An antibody Fv against a DUF2383 domain-containing protein

The target is a DUF2383 domain-containing protein from Alteromonadaceae, possibly one domain of a longer chain. The site is almost entirely helical, mixing charged and hydrophobic side chains, with one lysine contributed by a loop. Every structure and outcome here comes from computation, with nothing measured.

Target sequence: MSNDVKQVNKVTDVIAVLRAGADFYEESISEAEHESVKQIFAKMMFEKKAAVEALQPFAIAEQGKKETGESIAVNVRNMYTKLAGMLSFDKEHTYVSQLEEVEDKTLEVIDEALEEDQPEVCARALNEIRSTMQACHDQMKALQELTA

Starting Fv: VH: DVQLQESGPSLVKPSQTLSLTCSVTGDSISLGKWSWIRKFPGNRLEYMGYVLTEDLTKYNPSLKSRISITRDTSKNQYYLDLNSVTTEDTATYYCANLRNGYWGQGTLVTVSA VL: DIVLTQSPATLSVTPGNSVSLSCRASQSVKMSLHWYQQKSHESPRLLIKYALLLESGIPSRFSGSGSGTDFTLSINSVETEDFGMYFCQQDKEETLTFGGGTKLEIK

Predicted starting complex, target first:
Amino acid sequence: MSNDVKQVNKVTDVIAVLRAGADFYEESISEAEHESVKQIFAKMMFEKKAAVEALQPFAIAEQGKKETGESIAVNVRNMYTKLAGMLSFDKEHTYVSQLEEVEDKTLEVIDEALEEDQPEVCARALNEIRSTMQACHDQMKALQELTA
Amino acid sequence: DVQLQESGPSLVKPSQTLSLTCSVTGDSISLGKWSWIRKFPGNRLEYMGYVLTEDLTKYNPSLKSRISITRDTSKNQYYLDLNSVTTEDTATYYCANLRNGYWGQGTLVTVSA
Amino acid sequence: DIVLTQSPATLSVTPGNSVSLSCRASQSVKMSLHWYQQKSHESPRLLIKYALLLESGIPSRFSGSGSGTDFTLSINSVETEDFGMYFCQQDKEETLTFGGGTKLEIK
Repeated sequence: MSNDVKQVNKVTDVIAVLRAGADFYEESISEAEHESVKQIFAKMMFEKKAAVEALQPFAIAEQGKKETGESIAVNVRNMYTKLAGMLSFDKEHTYVSQLEEVEDKTLEVIDEALEEDQPEVCARALNEIRSTMQACHDQMKALQELTA
Repeated sequence: DVQLQESGPSLVKPSQTLSLTCSVTGDSISLGKWSWIRKFPGNRLEYMGYVLTEDLTKYNPSLKSRISITRDTSKNQYYLDLNSVTTEDTATYYCANLRNGYWGQGTLVTVSA
Repeated sequence: DIVLTQSPATLSVTPGNSVSLSCRASQSVKMSLHWYQQKSHESPRLLIKYALLLESGIPSRFSGSGSGTDFTLSINSVETEDFGMYFCQQDKEETLTFGGGTKLEIK
């Protein structure tokens, strides 16, 4: 009965959001004005890259290979942010606001994966990553409010 | 606290296989990239490769087919095998998880007739 | 492979003075550049992640800057415990590489 074993599902979607988010933060560091904001962006980038590394074994279980794609929605937001920042009186706040939305999207995608009936090891990894991404979200939300 | 400890022979003859064990305590090796790095006389560091799963390894091309990195999650250990060693393989060997900054203390392996 | 070139090879400094160590990559690594310290008879210790993120437990006199191909590790007011080797390392590509190192020694 091949279907008696729980299947990894939607982990590739989580990786794609995390990868696109990490690249967005990385490209945003040079656009930040304050060193404290650059440090926060670098921390967010680090946490997302670490989460991707932790999830790749499950992507292989899901689709037979590592996930190297990126979320289209996050990448479109990245391109929009670059254009909006060029025209904004407050470029730093523009980037912070858009990256906070990326955190919202990241949690949404993780929650969708957790709604699946995952193998125990995968569910544990997703829950640990969810906790870390919640902390990332809360920090970016606070930063958004401080830079408003 | 996470600790990594290398073990194995300190002297290996040319043409033999160098085999080392990394024992990990305080964290599971079932997740993450678990690496081997070596430091040559003269302080040059060389990344040798990692194991992520039994089917997902990556090796430095300079070591080609001489290298194998494997793991045993039930013992929480991972291993280095380096075939056909020469005196140029004399180095201090480290096991490490670079993402988290974990390193073993290093073990000097001398390749000499 | 991405070659990391560190300069200078040796840097002599009197404790209390500040220094900067250079790492140059043969091609862009974006922000995927990390700094390690290694003292005699010790394992490498991670100092800086992603060019600028200070590792937990590392003194604030250490800082990093740069992106792309040119990176700097700065030590404000060098202390006697800071002498040793410093290495940069990139993980932009799966074949990770280290720089040749800078030896920081007492003047």

Numbering is sequential along each chain; antibody residues carry VH or VL, and the rest are the target's. Initially, VL lies across E26, I29 and the stretch from Q39 to K49, while VH covers F46 to I60. Both chains reach K66 in the loop.

The first design carries VL E94->K, which is predicted to weaken the interaction. This CDR-L3 glutamate forms a salt bridge with target K66, whereas the lysine finds no steady partner. Facing one positive charge with another probably costs binding, so the starting Fv remains the working design.

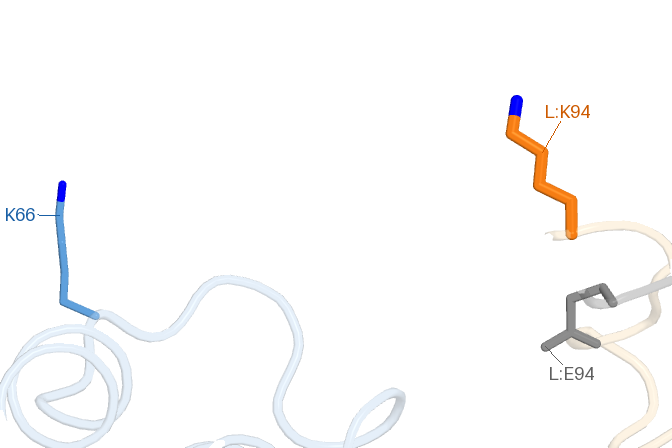
VL E94->K beside target K66, with the old side chain gray, the new one orange and target residues blue. Dashes in these pictures mark polar contacts in a single prediction; only those that persist from model to model count as bonds in the text.

With VL K30->N, the Fv underperforms the working design in the model. Both side chains rest against target E26, so the contacts do not explain the drop, though losing a positive charge near E26 and E27 might contribute. The lysine stays.

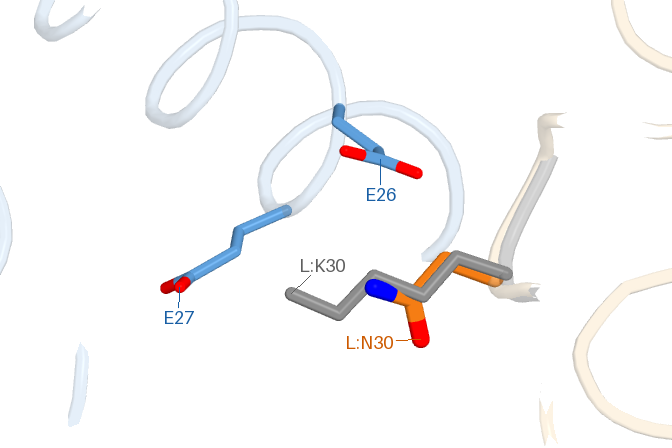
VL K30->N with target E26 and E27.

Once VH K33->Y is in place, expected affinity is higher. The CDR-H1 lysine makes a salt bridge with target E53 but also sits close to the like charge of K66. Tyrosine still lies against E53, and relief of that repulsion plausibly outweighs the lost bridge and a few packing contacts lost elsewhere. This becomes the working design.

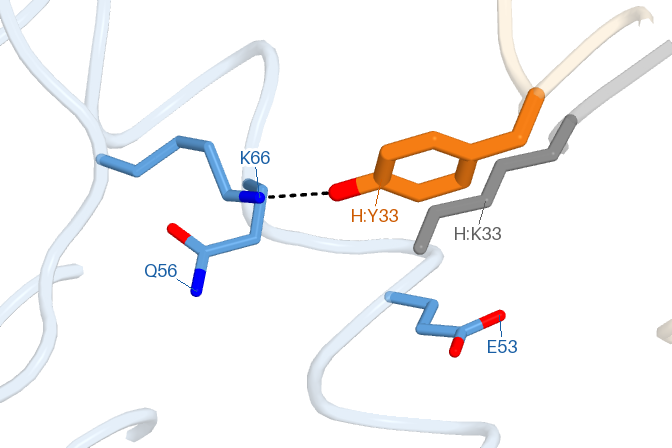
VH K33->Y with target E53, Q56 and K66.

After VL L52->V, modelled binding moves sharply downward. The backbone hydrogen bond from this CDR-L2 position to target Q39 survives, so the contacts offer little explanation. Valine is shorter and branches at the beta carbon, which may fit poorly here.

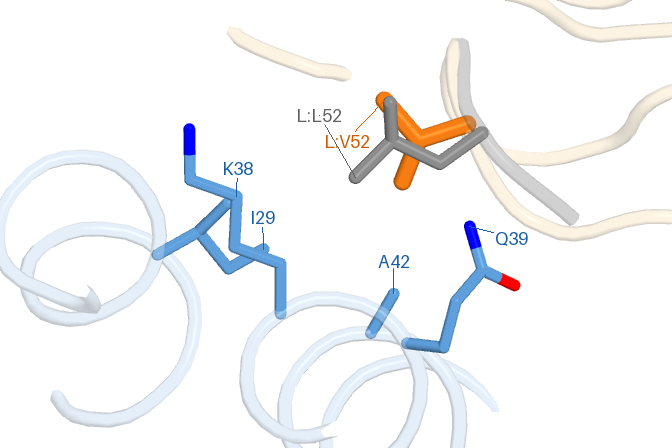
VL L52->V with target I29, K38, Q39 and A42.

For VL L52->T, the prediction is strongly unfavorable. Leucine holds the backbone bond to Q39, but with threonine the complex cannot be placed reliably, so no new contacts can be read. Threonine shares valine's shape, which strengthens the suspicion about short, beta-branched side chains. Leucine is retained.

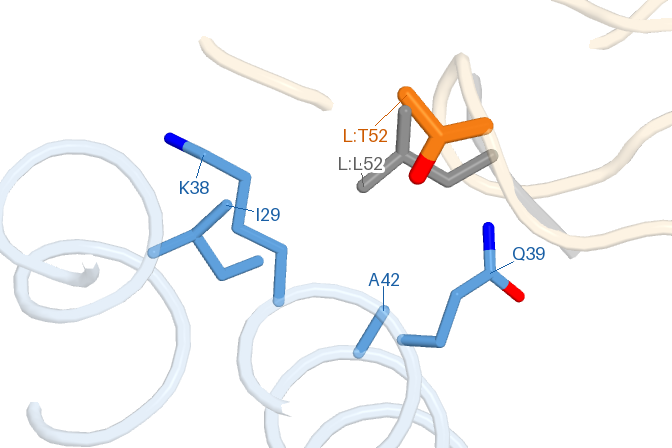
VL L52->T, laid onto the earlier design's pose, with target I29, K38, Q39 and A42.

The computed effect of VH Y33->V is a loss of binding. Valine still touches target E53, while across the interface VL L53 lets go of F46 and VL L52 picks up K38. Since valine is also uncharged, the tyrosine probably offers more than neutrality, perhaps through its broad ring, and it stays.

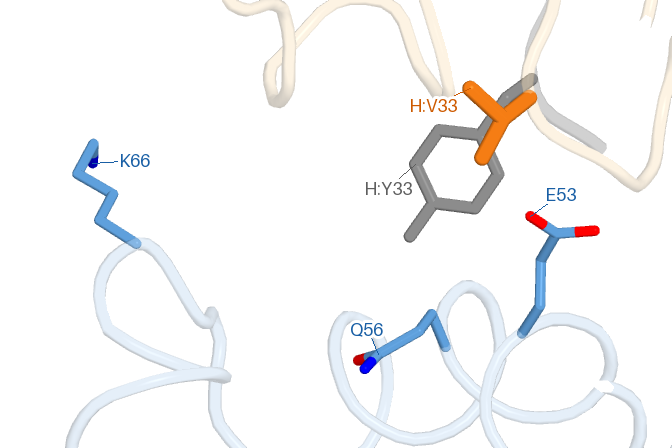
VH Y33->V with target E53, Q56 and K66.

The substitution VL E94->A is expected to weaken the interaction greatly. The salt bridge to K66 disappears with nothing replacing it, and VH L56 and VH R99 lose their contacts with K66 and A50, respectively. Alanine brings no repulsion, so both substitutions at this position point to the value of the acid itself, which is kept.

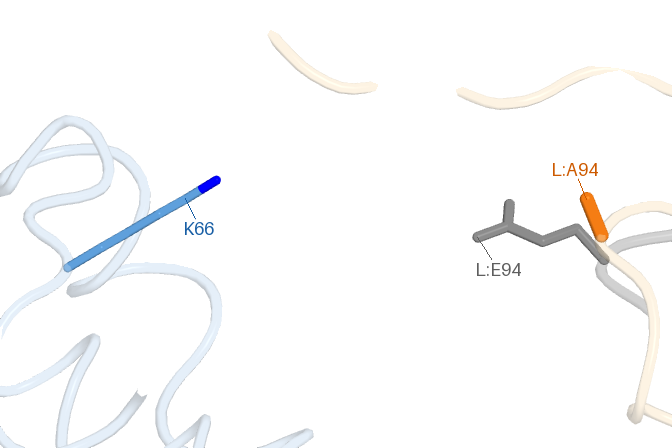
VL E94->A with target K66.

Carrying VL S32->T, the Fv falls behind the working design in predicted binding. Serine only grazes target E26, and threonine only grazes K49. Such faint contacts do not account for the result, and serine remains.

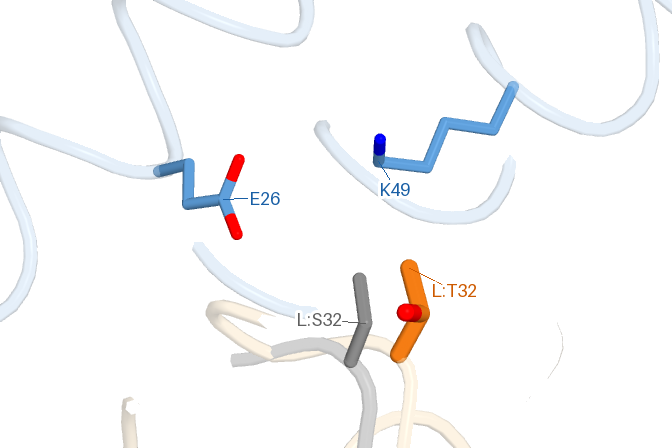
VL S32->T with target E26 and K49.

With VL M31->I in the sequence, computed affinity is lower. The CDR-L1 methionine lies against E26, I29 and M45 and makes a backbone hydrogen bond to E26. Isoleucine keeps I29 and M45 and adds A42, but gives up E26 altogether. The VL L52 bond to Q39 and the VL L53 contact with F46 go too. VL seems to sit differently, and new contacts, including a salt bridge from VL K30 to E27, do not compensate.

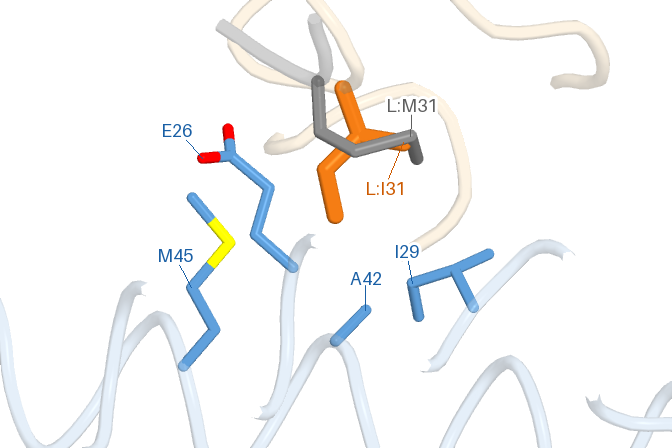
VL M31->I with target E26, I29, A42 and M45.

Following VL M31->Y, modelled binding moves upward. Tyrosine preserves the backbone bond to E26 and the packing against E26, I29 and M45. The partners are unchanged, so I can only infer that a flat ring covers this partly hydrophobic patch better than methionine, without the shift seen with isoleucine. It joins VH Y33 in the working design.

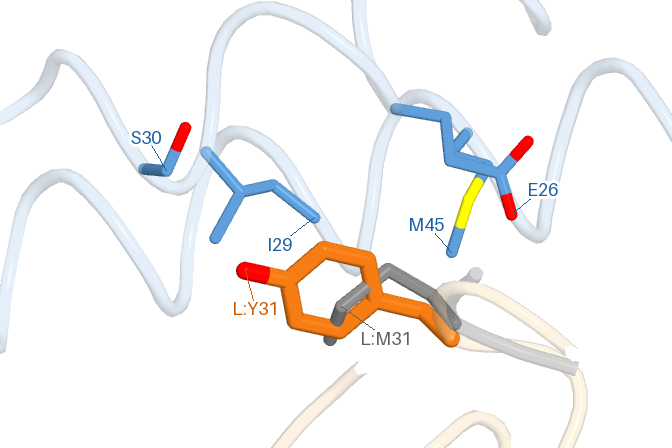
VL M31->Y with target E26, I29, S30 and M45.

For VL L52->M, the prediction is essentially neutral. Methionine keeps leucine's backbone bond to Q39 and its contact with A42, and also packs against K38 and Q39, to no evident benefit. Its tolerance fits a preference for longer side chains without a beta branch. The working design keeps leucine.

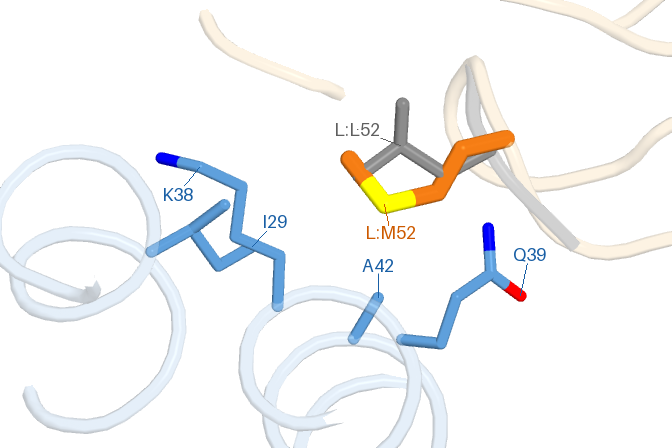
VL L52->M with target I29, K38, Q39 and A42.

The modelled effect of VH Y50->L is unfavorable. This CDR-H2 tyrosine only brushes K66 in the working design, and leucine makes no lasting target contact. However, the VL E94 salt bridge to K66 is lost, as is the VL Y31 contact with M45. The tyrosine may help position the target lysine for its acidic partner, and it is retained.

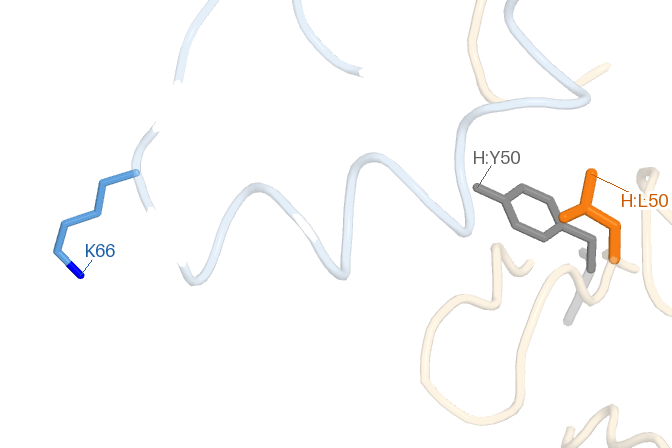
VH Y50->L with target K66.

The substitution VH L56->Y is predicted to strengthen the interaction. Leucine here touches only I60, whereas tyrosine spans I60 and K66. VH Y33 now packs against K66 as well, and VH Y50 hydrogen-bonds to it. Aromatic rings suit lysine's long aliphatic stem and charged tip, so enclosing it probably explains the gain. This is the new working design.

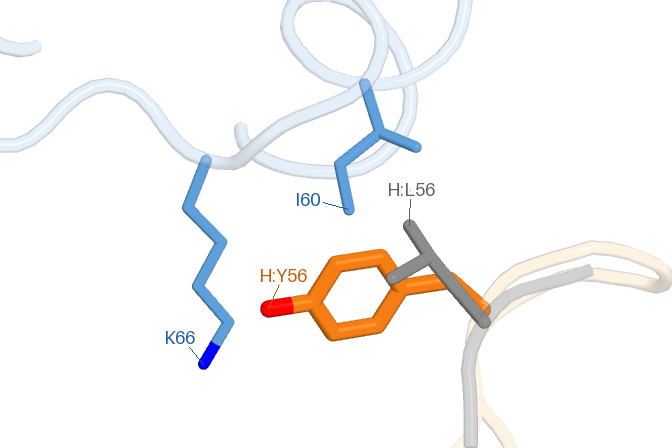
VH L56->Y with target I60 and K66.

Carrying VL K30->N on this background, the Fv roughly matches the working design in computed binding. Asparagine again keeps the contact with E26, and VH Y33 gains a hydrogen bond to E53. The earlier penalty evidently depends on context, but with no gain the lysine stays.

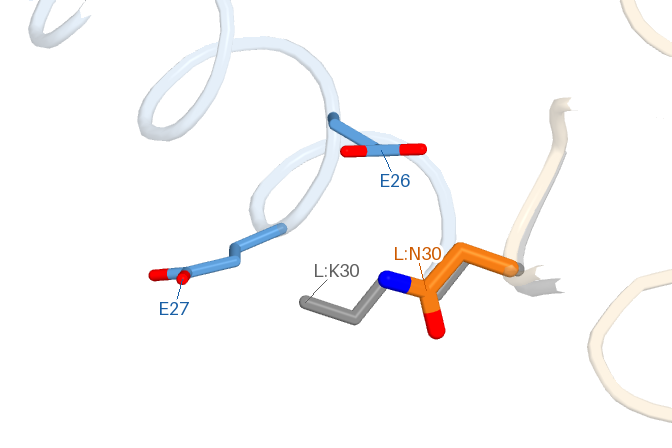
VL K30->N with target E26 and E27.

The best design combines VH K33->Y/VH L56->Y/VL M31->Y. It is predicted to bind far better than the starting Fv, with a confidently modelled interface.

Final Fv: VH: DVQLQESGPSLVKPSQTLSLTCSVTGDSISLGYWSWIRKFPGNRLEYMGYVLTEDYTKYNPSLKSRISITRDTSKNQYYLDLNSVTTEDTATYYCANLRNGYWGQGTLVTVSA VL: DIVLTQSPATLSVTPGNSVSLSCRASQSVKYSLHWYQQKSHESPRLLIKYALLLESGIPSRFSGSGSGTDFTLSINSVETEDFGMYFCQQDKEETLTFGGGTKLEIK

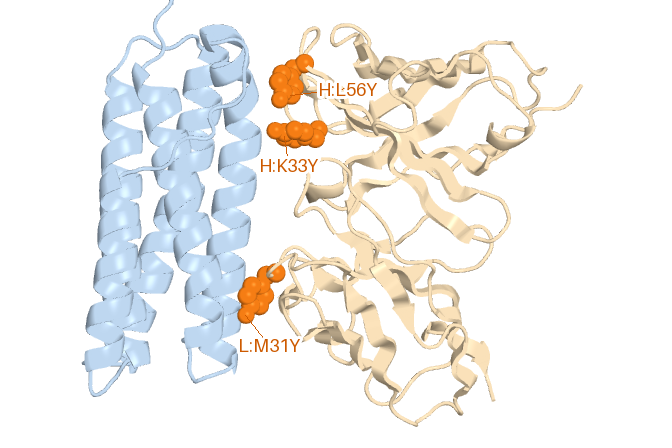
The whole final complex, with the target pale blue, the Fv pale orange and side chains that differ from the start as orange spheres.

For this target, the predictions favor surrounding K66 with an acid at VL 94 and tyrosines at VH 33, 50 and 56. On the E26 and I29 patch, they favor tyrosine at VL 31 with its backbone bond to E26 intact, and leucine or methionine at VL 52, beside Q39 and A42. The final model also has VL K49, VL Y50 and VL L53 around F46, VH L52 and VH T53 on P57, and VH R99 paired with E53, though none of these was varied. The predictions argue against positive charge near K66, removing its acidic partner, exchanging the rings at VH 33 or 50 for aliphatic side chains, and beta-branched residues at VL 31, 32 or 52.